# A nanobody against a loop and helix of a bacterial pyrophosphokinase

A proline in a surface loop was the landmark of this site, with leucines beside it and a helix of mixed polar and nonpolar character nearby. It belonged to the target, 2-amino-4-hydroxy-6-hydroxymethyldihydropteridine pyrophosphokinase from a Marinimicrobia bacterium.

Target sequence: MTEPIQAFLSLGSNLGDPASQIHSALNKMRNHPLISVERLSALYRTEPVDAPGQSDFINCAVELFTDLNPESLLAVCLEIEEQSGRIRSGKKNAPRTLDIDIIFYGDVQLDTNTLRIPHPRYMNRRFVLEPLAEIAPNFICPDTGFTSAEALNRCGDRSRVELLESEVLA

Starting nanobody (VHH): EVQLVESGGGLVQAGGSLRLSCAASGSNIRSSWVGWYRQAPGKQRVVVASIFSIGLIEYSNSVKGRFTISRDNAKNTVYLQMNSLKPEDTAVYYCWLLDFDFDVYWGQGTQVTVSS

Predicted starting complex, target first:
Amino acid sequence: MTEPIQAFLSLGSNLGDPASQIHSALNKMRNHPLISVERLSALYRTEPVDAPGQSDFINCAVELFTDLNPESLLAVCLEIEEQSGRIRSGKKNAPRTLDIDIIFYGDVQLDTNTLRIPHPRYMNRRFVLEPLAEIAPNFICPDTGFTSAEALNRCGDRSRVELLESEVLA
Amino acid sequence: EVQLVESGGGLVQAGGSLRLSCAASGSNIRSSWVGWYRQAPGKQRVVVASIFSIGLIEYSNSVKGRFTISRDNAKNTVYLQMNSLKPEDTAVYYCWLLDFDFDVYWGQGTQVTVSS
Repeated sequence: MTEPIQAFLSLGSNLGDPASQIHSALNKMRNHPLISVERLSALYRTEPVDAPGQSDFINCAVELFTDLNPESLLAVCLEIEEQSGRIRSGKKNAPRTLDIDIIFYGDVQLDTNTLRIPHPRYMNRRFVLEPLAEIAPNFICPDTGFTSAEALNRCGDRSRVELLESEVLA
Repeated sequence: EVQLVESGGGLVQAGGSLRLSCAASGSNIRSSWVGWYRQAPGKQRVVVASIFSIGLIEYSNSVKGRFTISRDNAKNTVYLQMNSLKPEDTAVYYCWLLDFDFDVYWGQGTQVTVSS
């Protein structure tokens, strides 16, 4: 079987121009021959985790289809993150201005030193589940059997997650 | 200007072998995703294989175990060794490169024809 695998990513940024950084990351993903971006959520403003002085995050979810295996998809995500930090600071090891997490990769459950799928904390992160449920409410989470909508309803994270303008990233 | 030049295509009998080459200029394959697509007449392009700079390699299921992708960084060239060829492998094979800036480039393709 050679069909591409459905995957879901979560993107977040809270420094510089977060929406522009997310847009740039999506354009890079679209250019990868083994990645097809299918759906994008709206942008959400979300509360930072226990970090005094940090601004709110902008988050979104991405549905894509890929011929890359999980570690290769991770490599793409890491390269995009690194470029975002390099552009902003000019330093290779600067703090990241963009976070890209793989939440699901098909029905795979993977736990290695470098990669855990489903993402180990997604069930407790409203800023992941709100955008995910927007674009894929009926997706079955492989670890629990819940739909994304059910996972959101069960989420105990009470952090503020606010839908920004209904403008869709192009 | 980035250019990709494929070579090594041709007519081969089923069970035979071919080696495709893709020479890149204007971009360094060492830090790039590089790979091969193929397209049979009237069908969509399909993935054949890809390789990333740190040895991450992908194969489609239809070619796994029969095809091997490799690279020679000194020659800035990617290879596709195709063994145990079947008539369904008949297609135009395209080399592609995704550079450090995530700009994609395509070769013009090389025809592979496998006769029974």

Residues are numbered sequentially along each chain, not by an antibody scheme. All structures and binding outcomes were computational estimates, and none was measured.

In the starting model, binder Tyr37, Trp96 and Leu98 gathered around that proline, target Pro33. Binder Trp33 lay against target His32, Leu68, Ser72 and Val76, while Phe100 and Phe102 of the binder's CDR3 loop reached along the helix to target Gln83. Each candidate was compared with the reference, the best design up to that point.

## 1. S50M

Binder Ser50, in CDR2, only grazed target Leu34. With methionine there, predicted affinity fell sharply, and the starting design remained the reference. The candidate could not be placed reliably on the target, perhaps because this position lacked room for a long side chain.

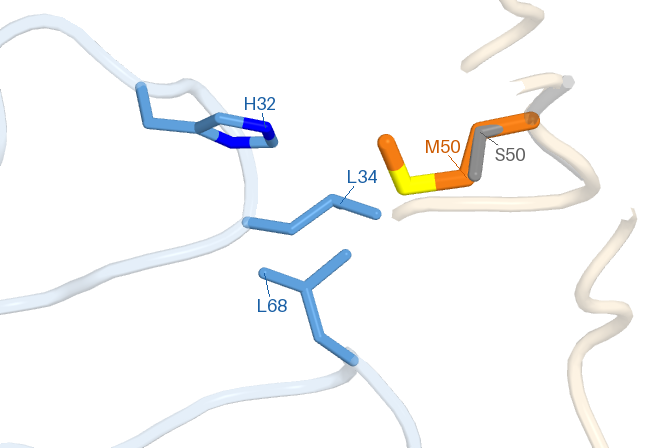
S50M overlaid on the earlier pose, with the old side chain in gray, the new one in orange and target His32, Leu34 and Leu68 in blue. These views use one predicted model apiece and draw its polar contacts as dashes; the text goes by what most predictions agree on, which may be fewer bonds.

## 2. E58D

Binder Glu58 rested against target Leu68 and Asn69, hydrogen bonding to Ser72 and to the backbone and side chain of Asn69. Shortening it to aspartate was predicted to boost binding, and this candidate became the reference.

Asp58 kept those hydrogen bonds. Elsewhere, binder Trp33 gained a hydrogen bond to target Glu79, binder Phe52 met the same glutamate and binder Ser50 settled against target Leu34, although binder Leu98 lost its contact with target Pro33. The shorter acid probably let the surfaces sit more closely together.

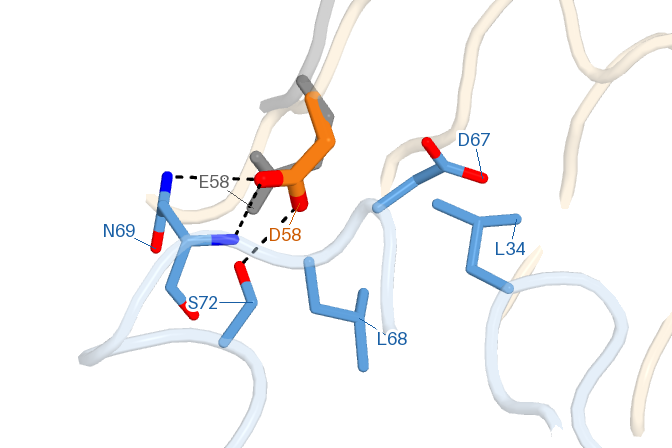
E58D beside target Leu68, Asn69 and Ser72.

## 3. F100I/F102L

Binder Phe100 touched target Gln83 and bonded to it through its own backbone. Binder Phe102 lay among target Lys28, Val76, Glu79 and Ile80, with a backbone hydrogen bond to Asn31. When both became aliphatic, the modelled interface deteriorated severely and no dependable pose emerged. The broad rings may have supplied essential packing, but their contributions could not be separated here.

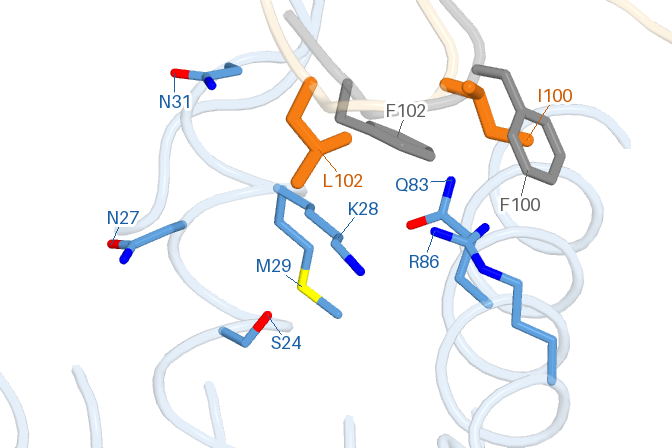
F100I/F102L overlaid on the earlier pose, near target Lys28, Asn31, Gln83 and Arg86.

## 4. L56V/F102M

Binder Leu56 contacted target Glu71 and Ser72, and binder Phe102 occupied the patch around target Val76 and Ile80. The pair of substitutions was predicted to diminish binding greatly. The binding geometry became uncertain. Valine's shorter reach, the exchange of a rigid ring for flexible methionine, or both could have been responsible.

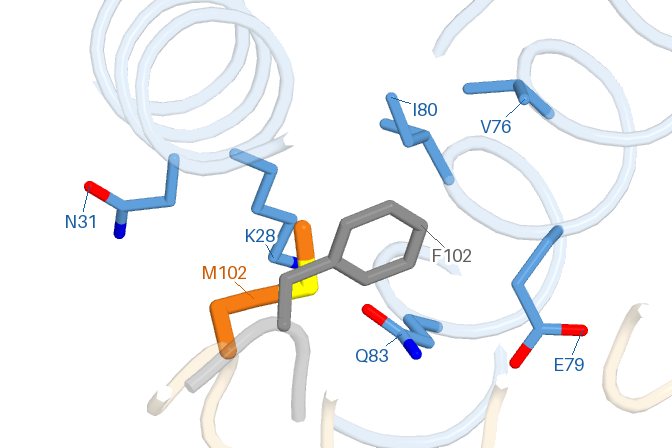
F102M among target Lys28, Val76, Glu79 and Ile80.

## 5. W33F/D101E

Binder Trp33 spanned target His32, Leu68, Ser72, Ala75 and Val76 and hydrogen bonded to Glu79, whereas binder Asp101 merely brushed target Lys28 and Gln83. Predicted affinity fell steeply for this candidate.

Phe33 contacted target His32, Pro33 and Leu34 instead of the helix, and Glu101 found no lasting partner. Neighbouring contacts also rearranged. Loss of the large indole and its hydrogen bond donor was a plausible cause, although W33F was not tested alone.

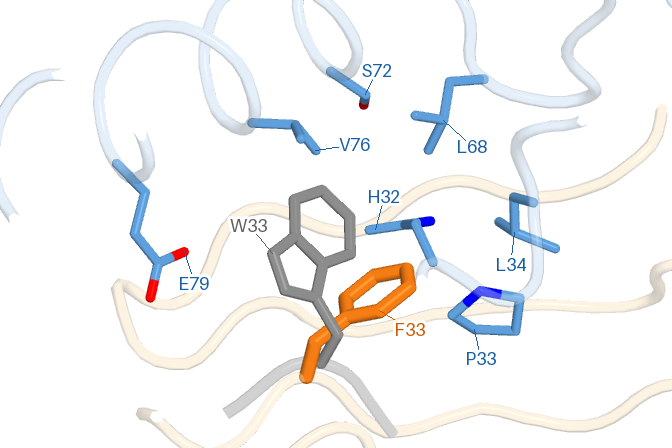
W33F with target His32, Pro33, Leu34, Val76 and Glu79.

## 6. F52Y/V104A

Binder Phe52 leaned on target Glu79, and binder Val104 made glancing contact with target Asn31 and Pro33. Adding a hydroxyl to the former while trimming the latter made the modelled interface deteriorate greatly. With no trustworthy pose, the contacts could not explain which change mattered.

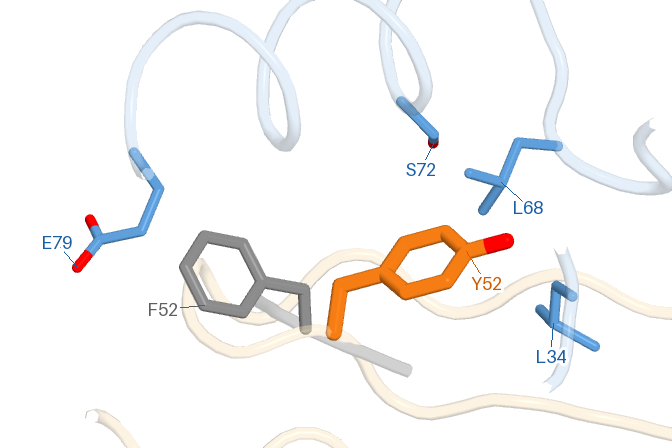
F52Y near target Leu34, Leu68, Ser72 and Glu79.

## 7. F52S

Here binder Phe52, whose ring lay against target Glu79, became serine. Predicted affinity rose, and F52S joined E58D in the reference.

Ser52 made no persistent contact itself, but binder Ser53 now hydrogen bonded to target Glu79, and binder Trp33 added packing against it. Removing the ring apparently gave these neighbours better access to the acid.

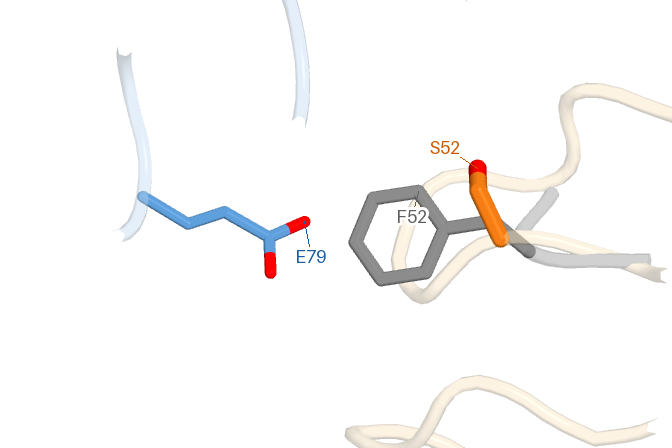
F52S beside target Glu79.

## 8. V104N

Binder Val104 sat at the margin of target Asn31 and Pro33. Asparagine in its place was predicted to diminish binding. Asn104 did pack against target Pro33, but a proline ring offers an amide no hydrogen bond, so the contact may not have repaid the cost of shedding water.

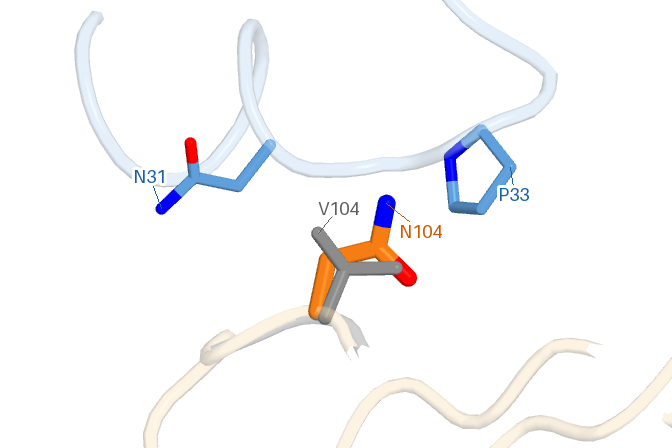
V104N beside target Asn31 and Pro33.

## 9. S50T/I57L

Binder Ser50 rested on target Leu34, while binder Ile57 scarcely reached target Asn69. Together, the two substitutions brought a large fall in predicted affinity.

Thr50 still touched target Leu34, and Leu57 had no stable contact. Despite small packing gains on the proline loop, binder Asp58 lost its contact with target Leu68 and its hydrogen bonds to Ser72 and the Asn69 backbone. Either the extra methyl at position 50 or the altered branching at 57 may have displaced the aspartate.

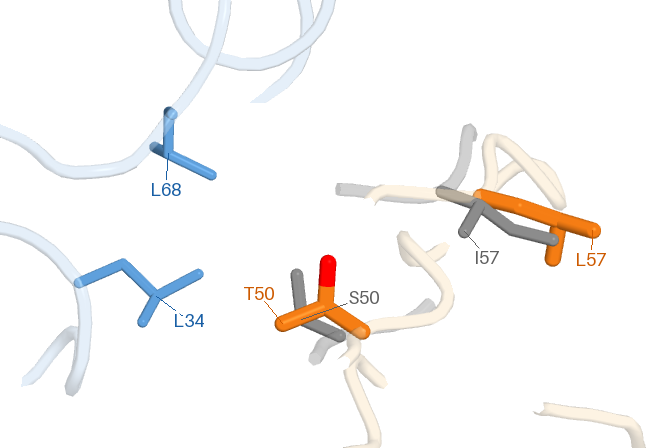
S50T/I57L near target Leu34 and Leu68.

## 10. F102L

This candidate changed only binder Phe102, which was seated among target Lys28, Val76, Glu79 and Ile80. The modelled interface deteriorated drastically, leaving no convincing pose. Hydrophobicity alone therefore seemed insufficient for this patch, and the same substitution could have accounted for much of the loss in candidate 3.

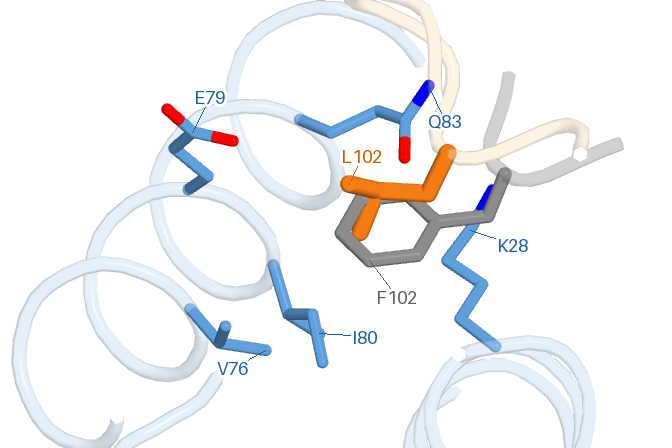
F102L among target Lys28, Val76, Glu79, Ile80 and Gln83.

## 11. D58G

Binder Asp58 touched target Leu68 and hydrogen bonded to Asn69 and Ser72. Predicted affinity fell when its side chain was removed. Gly58 held no regular contact, and target Leu34 lost binder Ser50 as a partner while gaining binder Tyr37. The benefit of E58D thus probably depended on shortening the side chain while keeping its carboxylate.

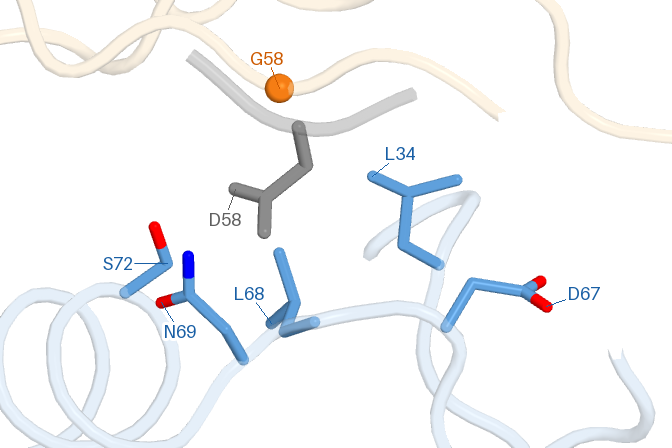
D58G near target Leu34, Leu68, Asn69 and Ser72.

## 12. F100Q/F102D

In the reference, binder Phe100 lay against target Arg86 with a backbone hydrogen bond to Gln83, and binder Phe102 covered target Val76 and Ile80 beside Lys28 and Glu79. Making both polar was predicted to diminish binding severely. No reliable arrangement was found. An aspartate would probably be poorly accommodated near nonpolar side chains and another acid, though the glutamine may also have contributed.

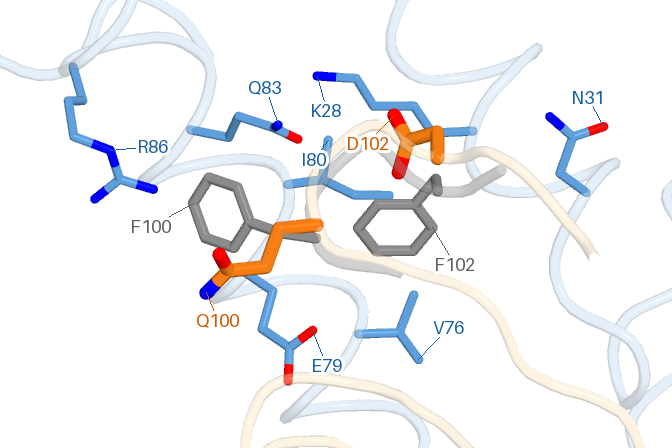
F100Q/F102D with target Lys28, Val76, Glu79, Ile80, Gln83 and Arg86.

## 13. F102I

Isoleucine replaced binder Phe102, which bridged target Lys28 and the helix around Val76 while its backbone bonded to target Asn31. The modelled interface deteriorated.

Ile102 made no sustained contact. Binder Phe100 instead met target Lys28 and Glu79, giving up its hydrogen bond to Gln83, and binder Trp33 lost its packing against target Glu79. Partial compensation by the remaining phenylalanine may explain why the loss was milder than with leucine.

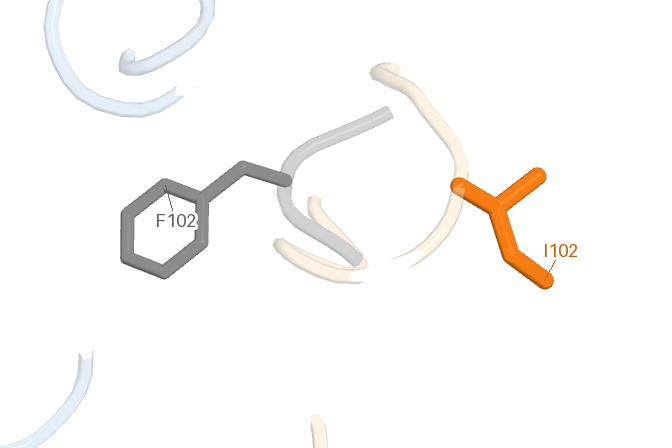
F102I with the earlier binder overlaid on the new pose, where no target residue was close enough to draw.

## 14. W96Q

Binder Trp96 covered target Pro33 and Leu34. With glutamine, predicted affinity fell far below that of the reference, and the complex could not be modelled with confidence. A smaller, polar side chain presumably could not replace the indole against this nonpolar stretch of loop.

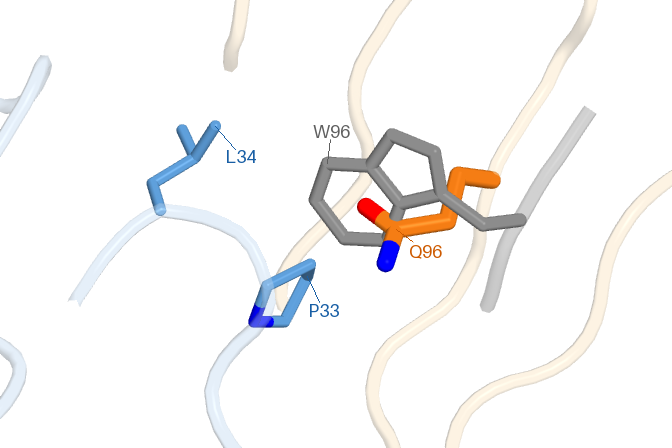
W96Q beside target Pro33 and Leu34.

## 15. S50G/S53R

Binder Ser50 contacted target Leu34, and binder Ser53 hydrogen bonded to target Glu79. The modelled interface improved, and both substitutions entered the reference.

Gly50 only skimmed target Leu34, while Arg53 lay against target Glu79 and formed a salt bridge with it. Charge pairing was a likely contributor, but extra room at position 50 may also have helped, and neither change was tested alone.

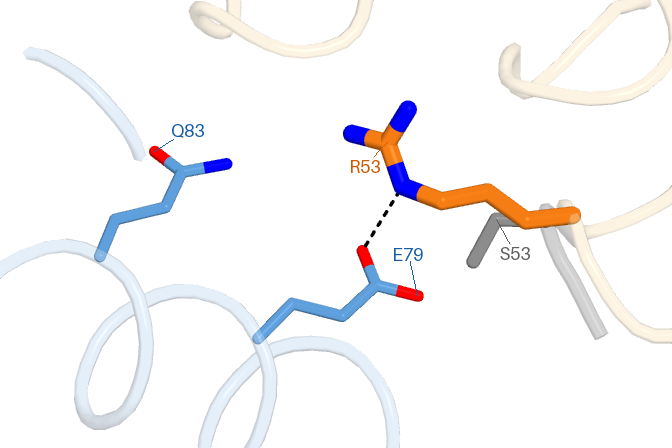
S53R beside target Glu79 and Gln83.

## What the target wants from a binder

The best design was candidate 15, carrying S50G/F52S/S53R/E58D. Its interface was modelled with confidence, and its predicted affinity was far above that of the starting nanobody.

Final sequence: EVQLVESGGGLVQAGGSLRLSCAASGSNIRSSWVGWYRQAPGKQRVVVAGISRIGLIDYSNSVKGRFTISRDNAKNTVYLQMNSLKPEDTAVYYCWLLDFDFDVYWGQGTQVTVSS

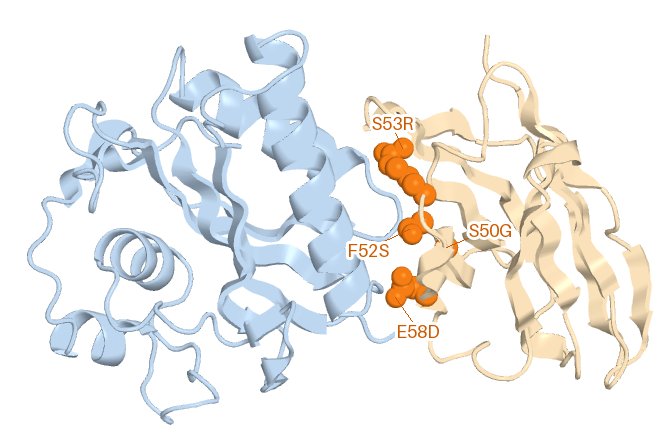
The whole final complex, with the target in pale blue, the binder in pale orange and side chains that differ from the start as orange spheres.

The predictions favored large aromatic side chains at the heart of the binder's interface: Trp96 over target Pro33 and Leu34, Phe102 against target Val76 and Ile80, and probably Trp33 between loop and helix. Binder Tyr37, Val47 and Leu98 supplied further contacts but were never varied, and Phe100 was changed only together with Phe102.

Around this core, the models preferred a short acid at binder position 58 for target Asn69 and Ser72. Near target Glu79, they favored a small residue at binder position 52, with arginine at 53 in combination with glycine at 50.

They argued against replacing binder Phe102 with aliphatic residues, putting polar amides at positions 96 or 104, removing the carboxylate at 58, or adding bulk at 50.